Engineer: The target is a Mesorhizobium protein containing a DNA mimic DMP19 C-terminal domain: MEEWEIDVPDFVPPATMKLMQRWGGDRFLNACNAPNEFHSILQELPADVVDVLCADLLFGDVLNGSFHQYFHNSFGITVERAISAMQTLGLPDHAEAARSALLVFGADFPQDRLARMDKMDELPETAFDEATDRFYAAEDSHPVGMHEVLQRQANQLLSKAH

The starting minibinder, 64 residues long, is: MEEYKFYFRRYLSILKGPEGLESKLTEKHKKYSEEFQKEAYEYLVILYKILKKHGELTEELINV

This is the structural model for those sequences.
């Protein structure tokens, strides 16, 4: 027992954060900078877990800084899987917004982050504005929002980890 | 403690995420970003205290 009382609050991670730590950790996040490793780890992990992880990384970056930030960052490699995940999870309007952002790159999405950044330097500064507006409109109009959908699915997957 | 170190690195990365980028968000959407970053900061502070109490706060961890 501690002799002194130290006021350190308890930490309860969001379910998506706990899921990410349990199934991928730093390896999953680091793989986003290594396309071959990224595609390898997607095959190693349960498909329903990967869906949540990819969708969550998209949600965080788009919410924090638009699709411009998302694609500028390593997590942009998750876009195709995140779109599929959002369709499966009952987030079709979010998925359509993300698809419209993906289409800015045309038919050949750059998996390599540096190649993707070079492509983005060729685009108008406003290239992702419309897709970002659609994503926020989808979030505003959704009954519970994408964050809650992902938390519910993550909790369900964590309870099955026996 | 390894899981708390992972959470700490994750929230620190979230707060550093806009590094080198100007925000492309409209004023309406900046509120969502600010709320997201405020939550990440609050969790980072909690995790900092936990890791410090247990002697797990290293220079490597802070310099993600």
């Amino acid at each position: 027992m501690e002799e002194w009382e130290i006021d350190v609050p308890d930490f309860v991670p969001p379910a998506t954060m706990k899921l990410m730590q349990r199934w991928g950790g730093d390896r999953f996040l680091n793989a986003c900078n290594a396309p071959n490793e990224f595609h390898s780890i997607l095959q190693e992990l349960p498909a329903d877990v990967v869906d949540v992880l990819c969708a969550d990384l998209l949600f965080g970056d788009v919410l924090n800084g638009s699709f411009h930030q998302y694609f500028h960052n390593s997590f942009g490699i998750t876009v195709e899987r995140a779109i599929s995940a959002m369709q499966t999870l009952g987030l079709p309007d979010h998925a359509e917004a993300a698809r419209s952002a993906l289409l800015v790159f045309g038919a050949d999405f750059p998996q390599d982050r540096l190649a993707r950044m070079d492509k983005m330097d060729e685009l108008p500064e406003t290239a992702f504005d419309e897709a970002t507006d659609r994503f926020y409109a989808a979030e505003d109009s959704h009954p519970v929002g994408m964050h809650e959908v992902l938390q519910r699915q993550a909790n369900q997957l964590l309870s099955k980890a026996h | 403690m390894e899981e708390y170190k992972f959470y700490f690195r994750r929230y620190l990365s979230i707060l550093k995420g806009p590094e080198g980028l100007e925000s492309k968000l409209t004023e309406k959407h900046k509120k969502y970003s600010e709320e997201f970053q405020k939550e990440a900061y609050e969790y980072l502070v909690i995790l900092y205290k936990i890791l410090k109490k247990h002697g797990e706060l290293t220079e490597e961890l802070i310099n993600v």

How does it sit?

Analyst: All structures and binding changes here are computed, and none is confirmed by measurement. Binder helix 1 lies against target M17, Q21 and L29. The following loop meets target H68 and H72, and helix 2 runs from target Y136 and D140 past N64 to F11. Each trial is compared with the parent, the best design so far.

Engineer: Binder R10, in helix 1, touches target M17, L29 and F75. What is the predicted binding consequence of R10->I?

Analyst: None. Isoleucine meets target M17, M20 and L29, probably replacing the hydrophobic part of arginine. The parent stays.

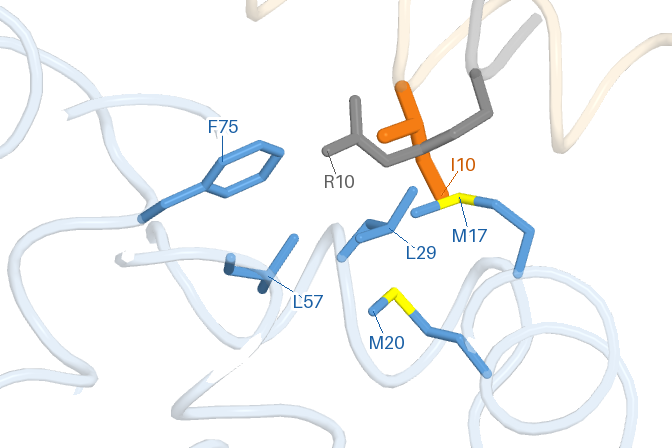
R10->I, old side chain gray and new orange, with target M17, M20, L29 and F75 in blue. Dashes in these pictures mark polar contacts in a single prediction; the text follows the consensus of the predictions, so the two can differ.

Engineer: Binder I14 hydrogen-bonds through its backbone to target N64, K24 pairs with target E125, and L47 rests on target F11. How does I14->A/K24->E/L47->K compare with the parent?

Analyst: It probably underperforms by far, and no reliable placement emerges. Reversing a paired charge or putting lysine against an aromatic ring could hurt, but neither is isolated.

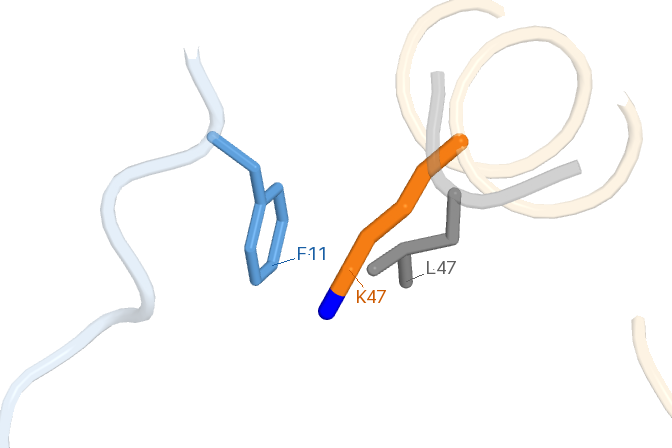
L47->K beside target F11, with the variant laid onto the parent's pose.

Engineer: Binder Y43, in helix 2, contacts target F11 and P14. What does Y43->N do to engagement?

Analyst: Stronger engagement is predicted, so it carries forward. Asparagine keeps only target F11, while binder H29 gains a hydrogen bond to target D133. The smaller side chain may let the helix settle better.

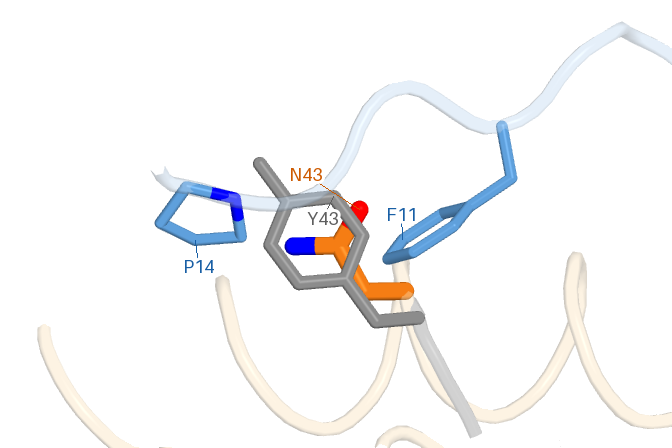
Y43->N with target F11 and P14.

Engineer: Binder I62, in the tail, has no stable target contact. Does I62->F diminish binding?

Analyst: No, predicted binding is enhanced, and this becomes the parent. Phenylalanine makes no stable contact either. Binder P18 now meets target N64 while other contacts lapse, leaving the gain unexplained.

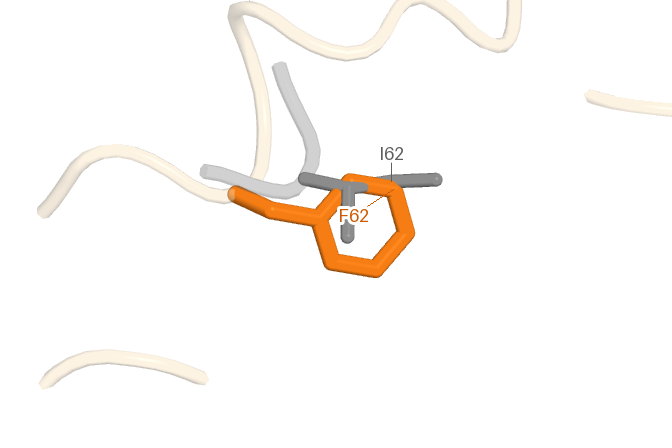
I62->F, with no target residue close enough to draw.

Engineer: Binder E3 touches target Q21, Y7 spans target F11, P13, M17, K18 and Q21, and I50 grazes target P9. How does E3->Q/Y7->W/I50->N fare?

Analyst: A decline is predicted, although the new residues hydrogen-bond to target Q21 and the backbones of M17 and P9, respectively. Such bonds may not repay the cost of shedding water, but the cause is unresolved.

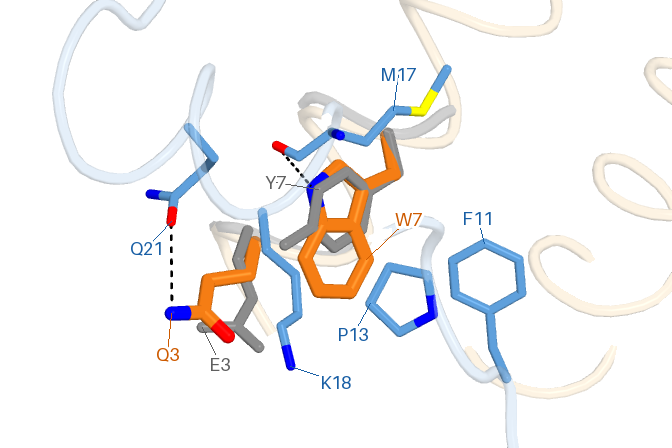
Y7->W/E3->Q with target F11, M17 and Q21.

Engineer: Binder K24 touches target H68, and Y32 meets target L63, Y136 and D140. Changing them along with Y7, how does Y7->T/K24->R/Y32->L compare?

Analyst: It probably matches the parent, which stays. Threonine keeps target P13 and M17, arginine loses steady contact, and leucine meets target Y136 and E139. New contacts from binder Y4 may offset the losses.

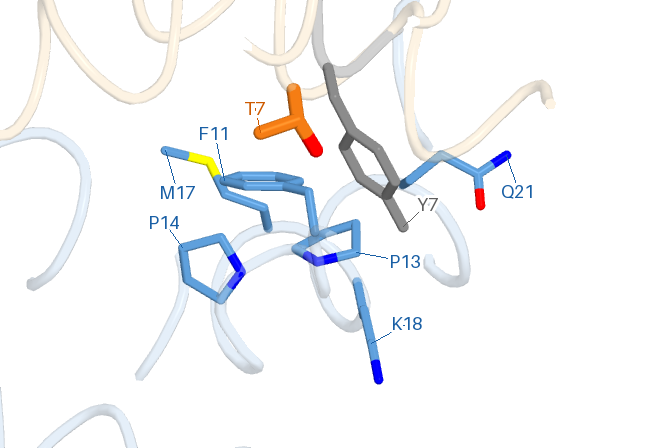
Y7->T with target F11, P13 and M17.

Engineer: Binder S33, in helix 2, hydrogen-bonds with the target backbone at L63 and N64. What is expected of S33->Y?

Analyst: Probably no change in engagement. Those bonds disappear, but tyrosine still lies against target N64, perhaps compensating with its larger surface.

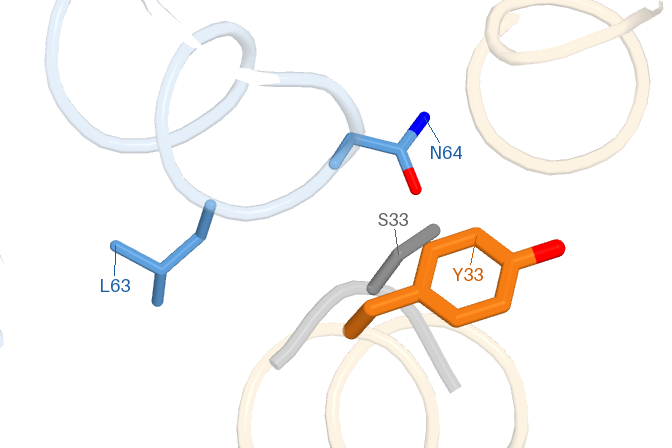
S33->Y with target L63 and N64.

Engineer: Binder S23, in the loop, makes no lasting target contact. Does S23->E diminish binding?

Analyst: No, predicted binding is about the same. Glutamate also stays clear of the target, which probably explains why. The parent is unchanged.

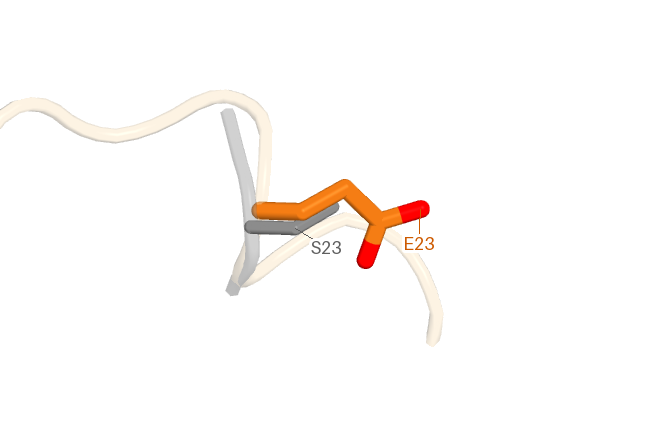
S23->E, with no target residue close enough to draw.

Engineer: In this parent, binder R10 touches target M17. What is the consequence of R10->H?

Analyst: A predicted decline. Histidine keeps that contact, so the reason is unclear. Since isoleucine is tolerated in the starting design, ring shape seems a likelier cause than lost charge.

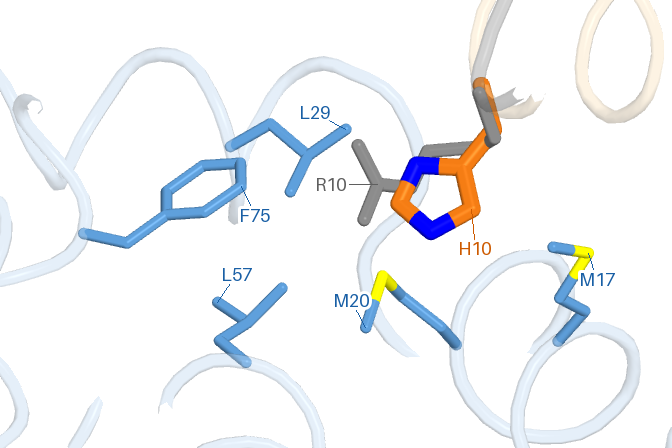
R10->H with target M17, L29 and F75.

Engineer: Binder E3, early in helix 1, leans on target Q21. How does E3->R compare?

Analyst: It probably underperforms the parent. Arginine only brushes that glutamine. Positive charge also tends to be unfavorable at a helix's beginning, which may contribute.

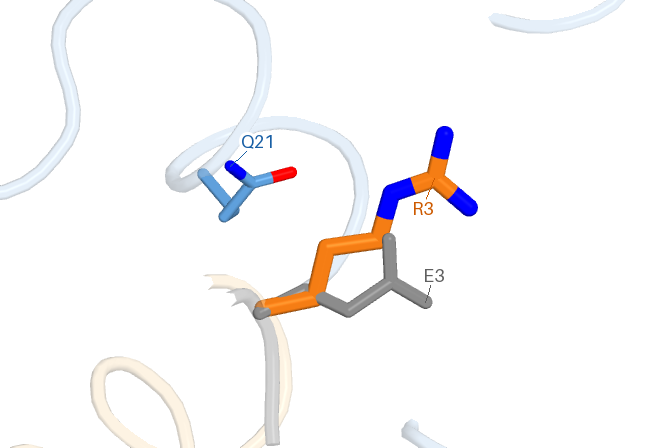
E3->R with target Q21.

Engineer: Binder Y7 covers the target patch from F11 to Q21. What does Y7->I do to engagement?

Analyst: No change is predicted. Isoleucine gives up target K18 and Q21 but retains F11, P13 and M17, suggesting that the hydrophobic part of the patch matters most.

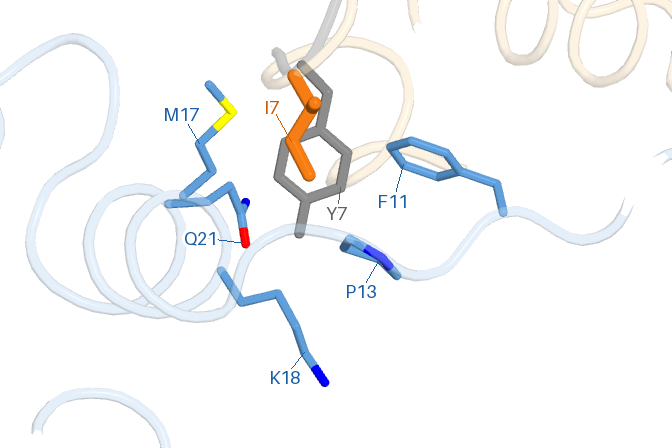
Y7->I with target F11, P13, M17, K18 and Q21.

Engineer: Binder S23 and E27 lack steady target contacts, while Y32, in helix 2, hydrogen-bonds to target D140. Does S23->E/E27->P/Y32->R diminish binding?

Analyst: No, modelled binding is enhanced, and all three substitutions carry forward. Arginine forms a salt bridge with target D140 while still touching L63 and Y136. Proline may stabilize the start of helix 2, but the credit cannot be divided.

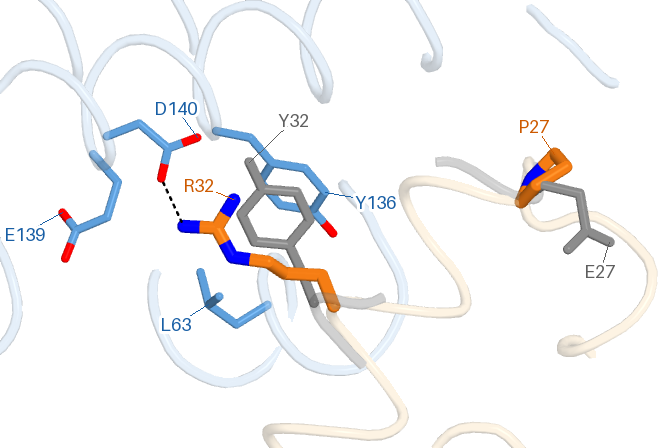
Y32->R/E27->P with target L63, Y136 and D140.

Engineer: Binder H29, in helix 2, sits among target D129, T132 and Y136 and hydrogen-bonds to D133. What is the consequence of H29->R?

Analyst: A large predicted decline. Arginine keeps target T132 and Y136 but loses both aspartates. Despite its complementary charge, it may be too long for this site.

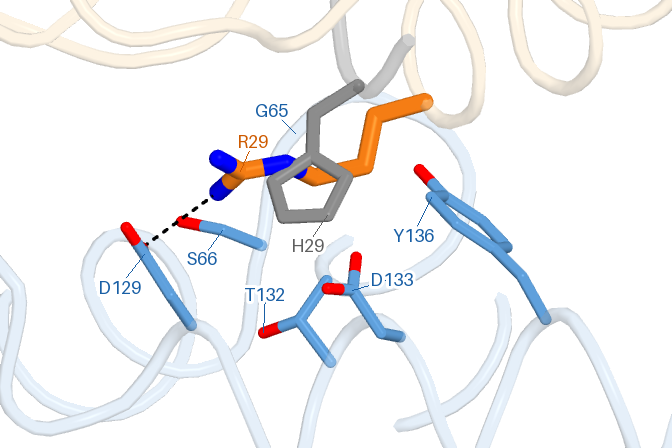
H29->R with target D129, T132, D133 and Y136.

Engineer: Binder P18, late in helix 1, touches target N64. How does P18->N compare?

Analyst: It probably matches the parent. Asparagine merely skims target N64 and Q69, suggesting that the proline contact contributes little.

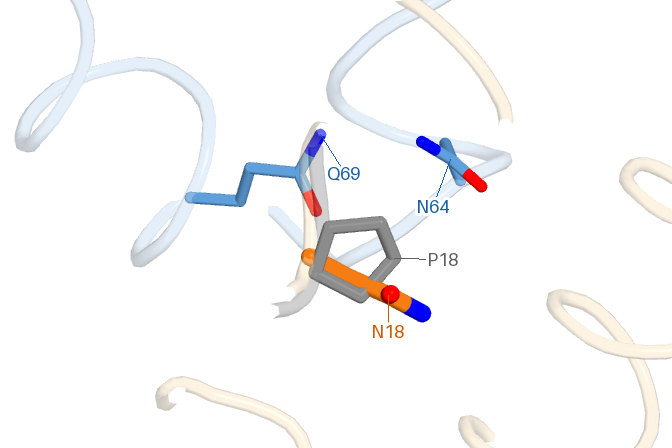
P18->N with target N64 and Q69.

Engineer: Binder Y7 now rests on target F11, P13, M17 and K18. What is expected of Y7->D?

Analyst: Far weaker predicted engagement, with no dependable bound arrangement. Given the tolerance for isoleucine, the likely problem is burying a charge against hydrophobic residues.

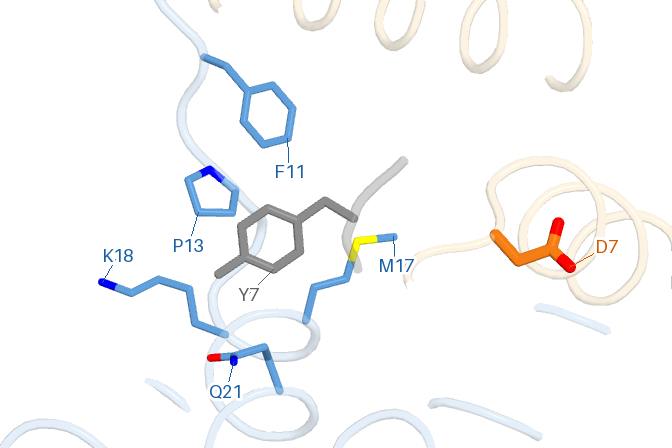
Y7->D laid onto the parent's pose, with target F11, P13 and M17.

Engineer: Binder G17 grazes target N64 and Q69, L21 touches target Q69 and H72, and H29 bonds to target D133. Does G17->S/L21->D/H29->E diminish binding?

Analyst: Yes, predicted binding is diminished. Serine remains peripheral, aspartate hydrogen-bonds to target H68, and glutamate approaches target D133. Binder R32 also loses its salt bridge. Repulsion between the neighboring acids is plausible, though not isolated.

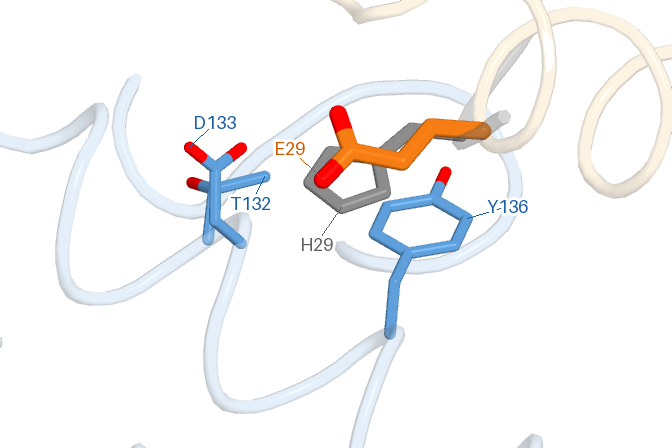
H29->E with target T132, D133 and Y136, the parent laid onto the new pose.

Engineer: Binder R9 pairs with target D26, I14 bonds to target N64, and L25 touches target G65. How does R9->Y/I14->V/L25->G fare?

Analyst: A steep decline is predicted. None of the new residues holds a target contact, and the binder shifts. Losing a salt bridge and loop packing together may unseat it.

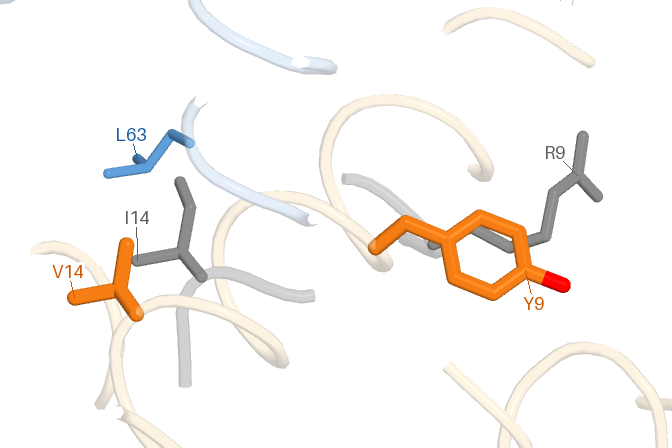
I14->V/R9->Y with target L63, the parent laid onto the new pose.

Engineer: Binder K24 and L25 touch target H68 and G65, and H29 bonds to target D133. How does K24->L/L25->F/H29->Q compare?

Analyst: It probably matches the parent, which stays. Leucine meets target H68 and E125, and phenylalanine keeps G65. Glutamine hydrogen-bonds to target D129, perhaps filling histidine's role.

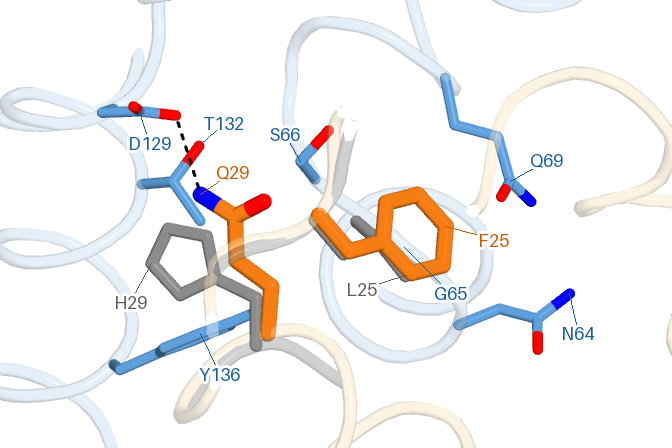
H29->Q/L25->F with target G65, S66, D129, T132 and Y136.

Engineer: Which design is best overall?

Analyst: The one carrying S23->E/E27->P/Y32->R/Y43->N/I62->F, predicted to bind far better than the start: MEEYKFYFRRYLSILKGPEGLEEKLTPKHKKRSEEFQKEAYENLVILYKILKKHGELTEELFNV

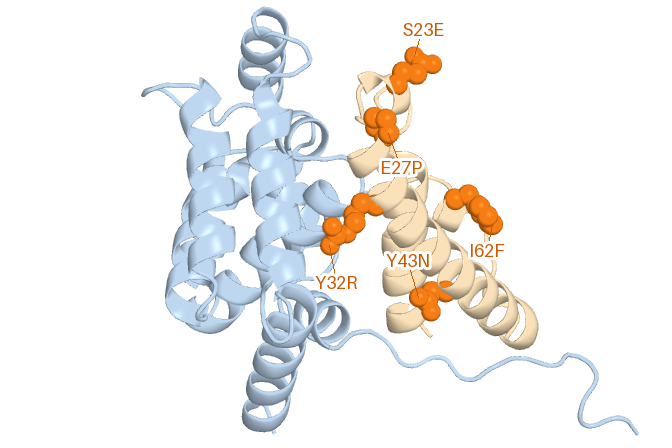
The final complex, target pale blue and binder pale orange, with side chains that differ from the start as orange spheres.

Engineer: What does this target want from a binder?

Analyst: On helix 1, the predictions favor an uncharged side chain such as tyrosine or isoleucine at position 7, against target F11, P13 and M17. They prefer glutamate to arginine at binder position 3, and arginine to histidine at 10.

On helix 2, they favor a moderately sized hydrogen-bonding residue at 29, histidine or possibly glutamine, facing target D129 and D133, and asparagine over tyrosine at binder position 43. Binder R32, paired with target D140, is favored in combination with binder E23 and P27. Phenylalanine at 62 helps for reasons the contacts do not reveal.

Binder F6 and F36 supply further modelled packing, though neither is varied. Binder R9, I14, L25 and L47 seem worth keeping, on evidence from combined substitutions only. The clearest things to avoid are aspartate at binder position 7 and arginine at 29, even though the target surface facing 29 is acidic.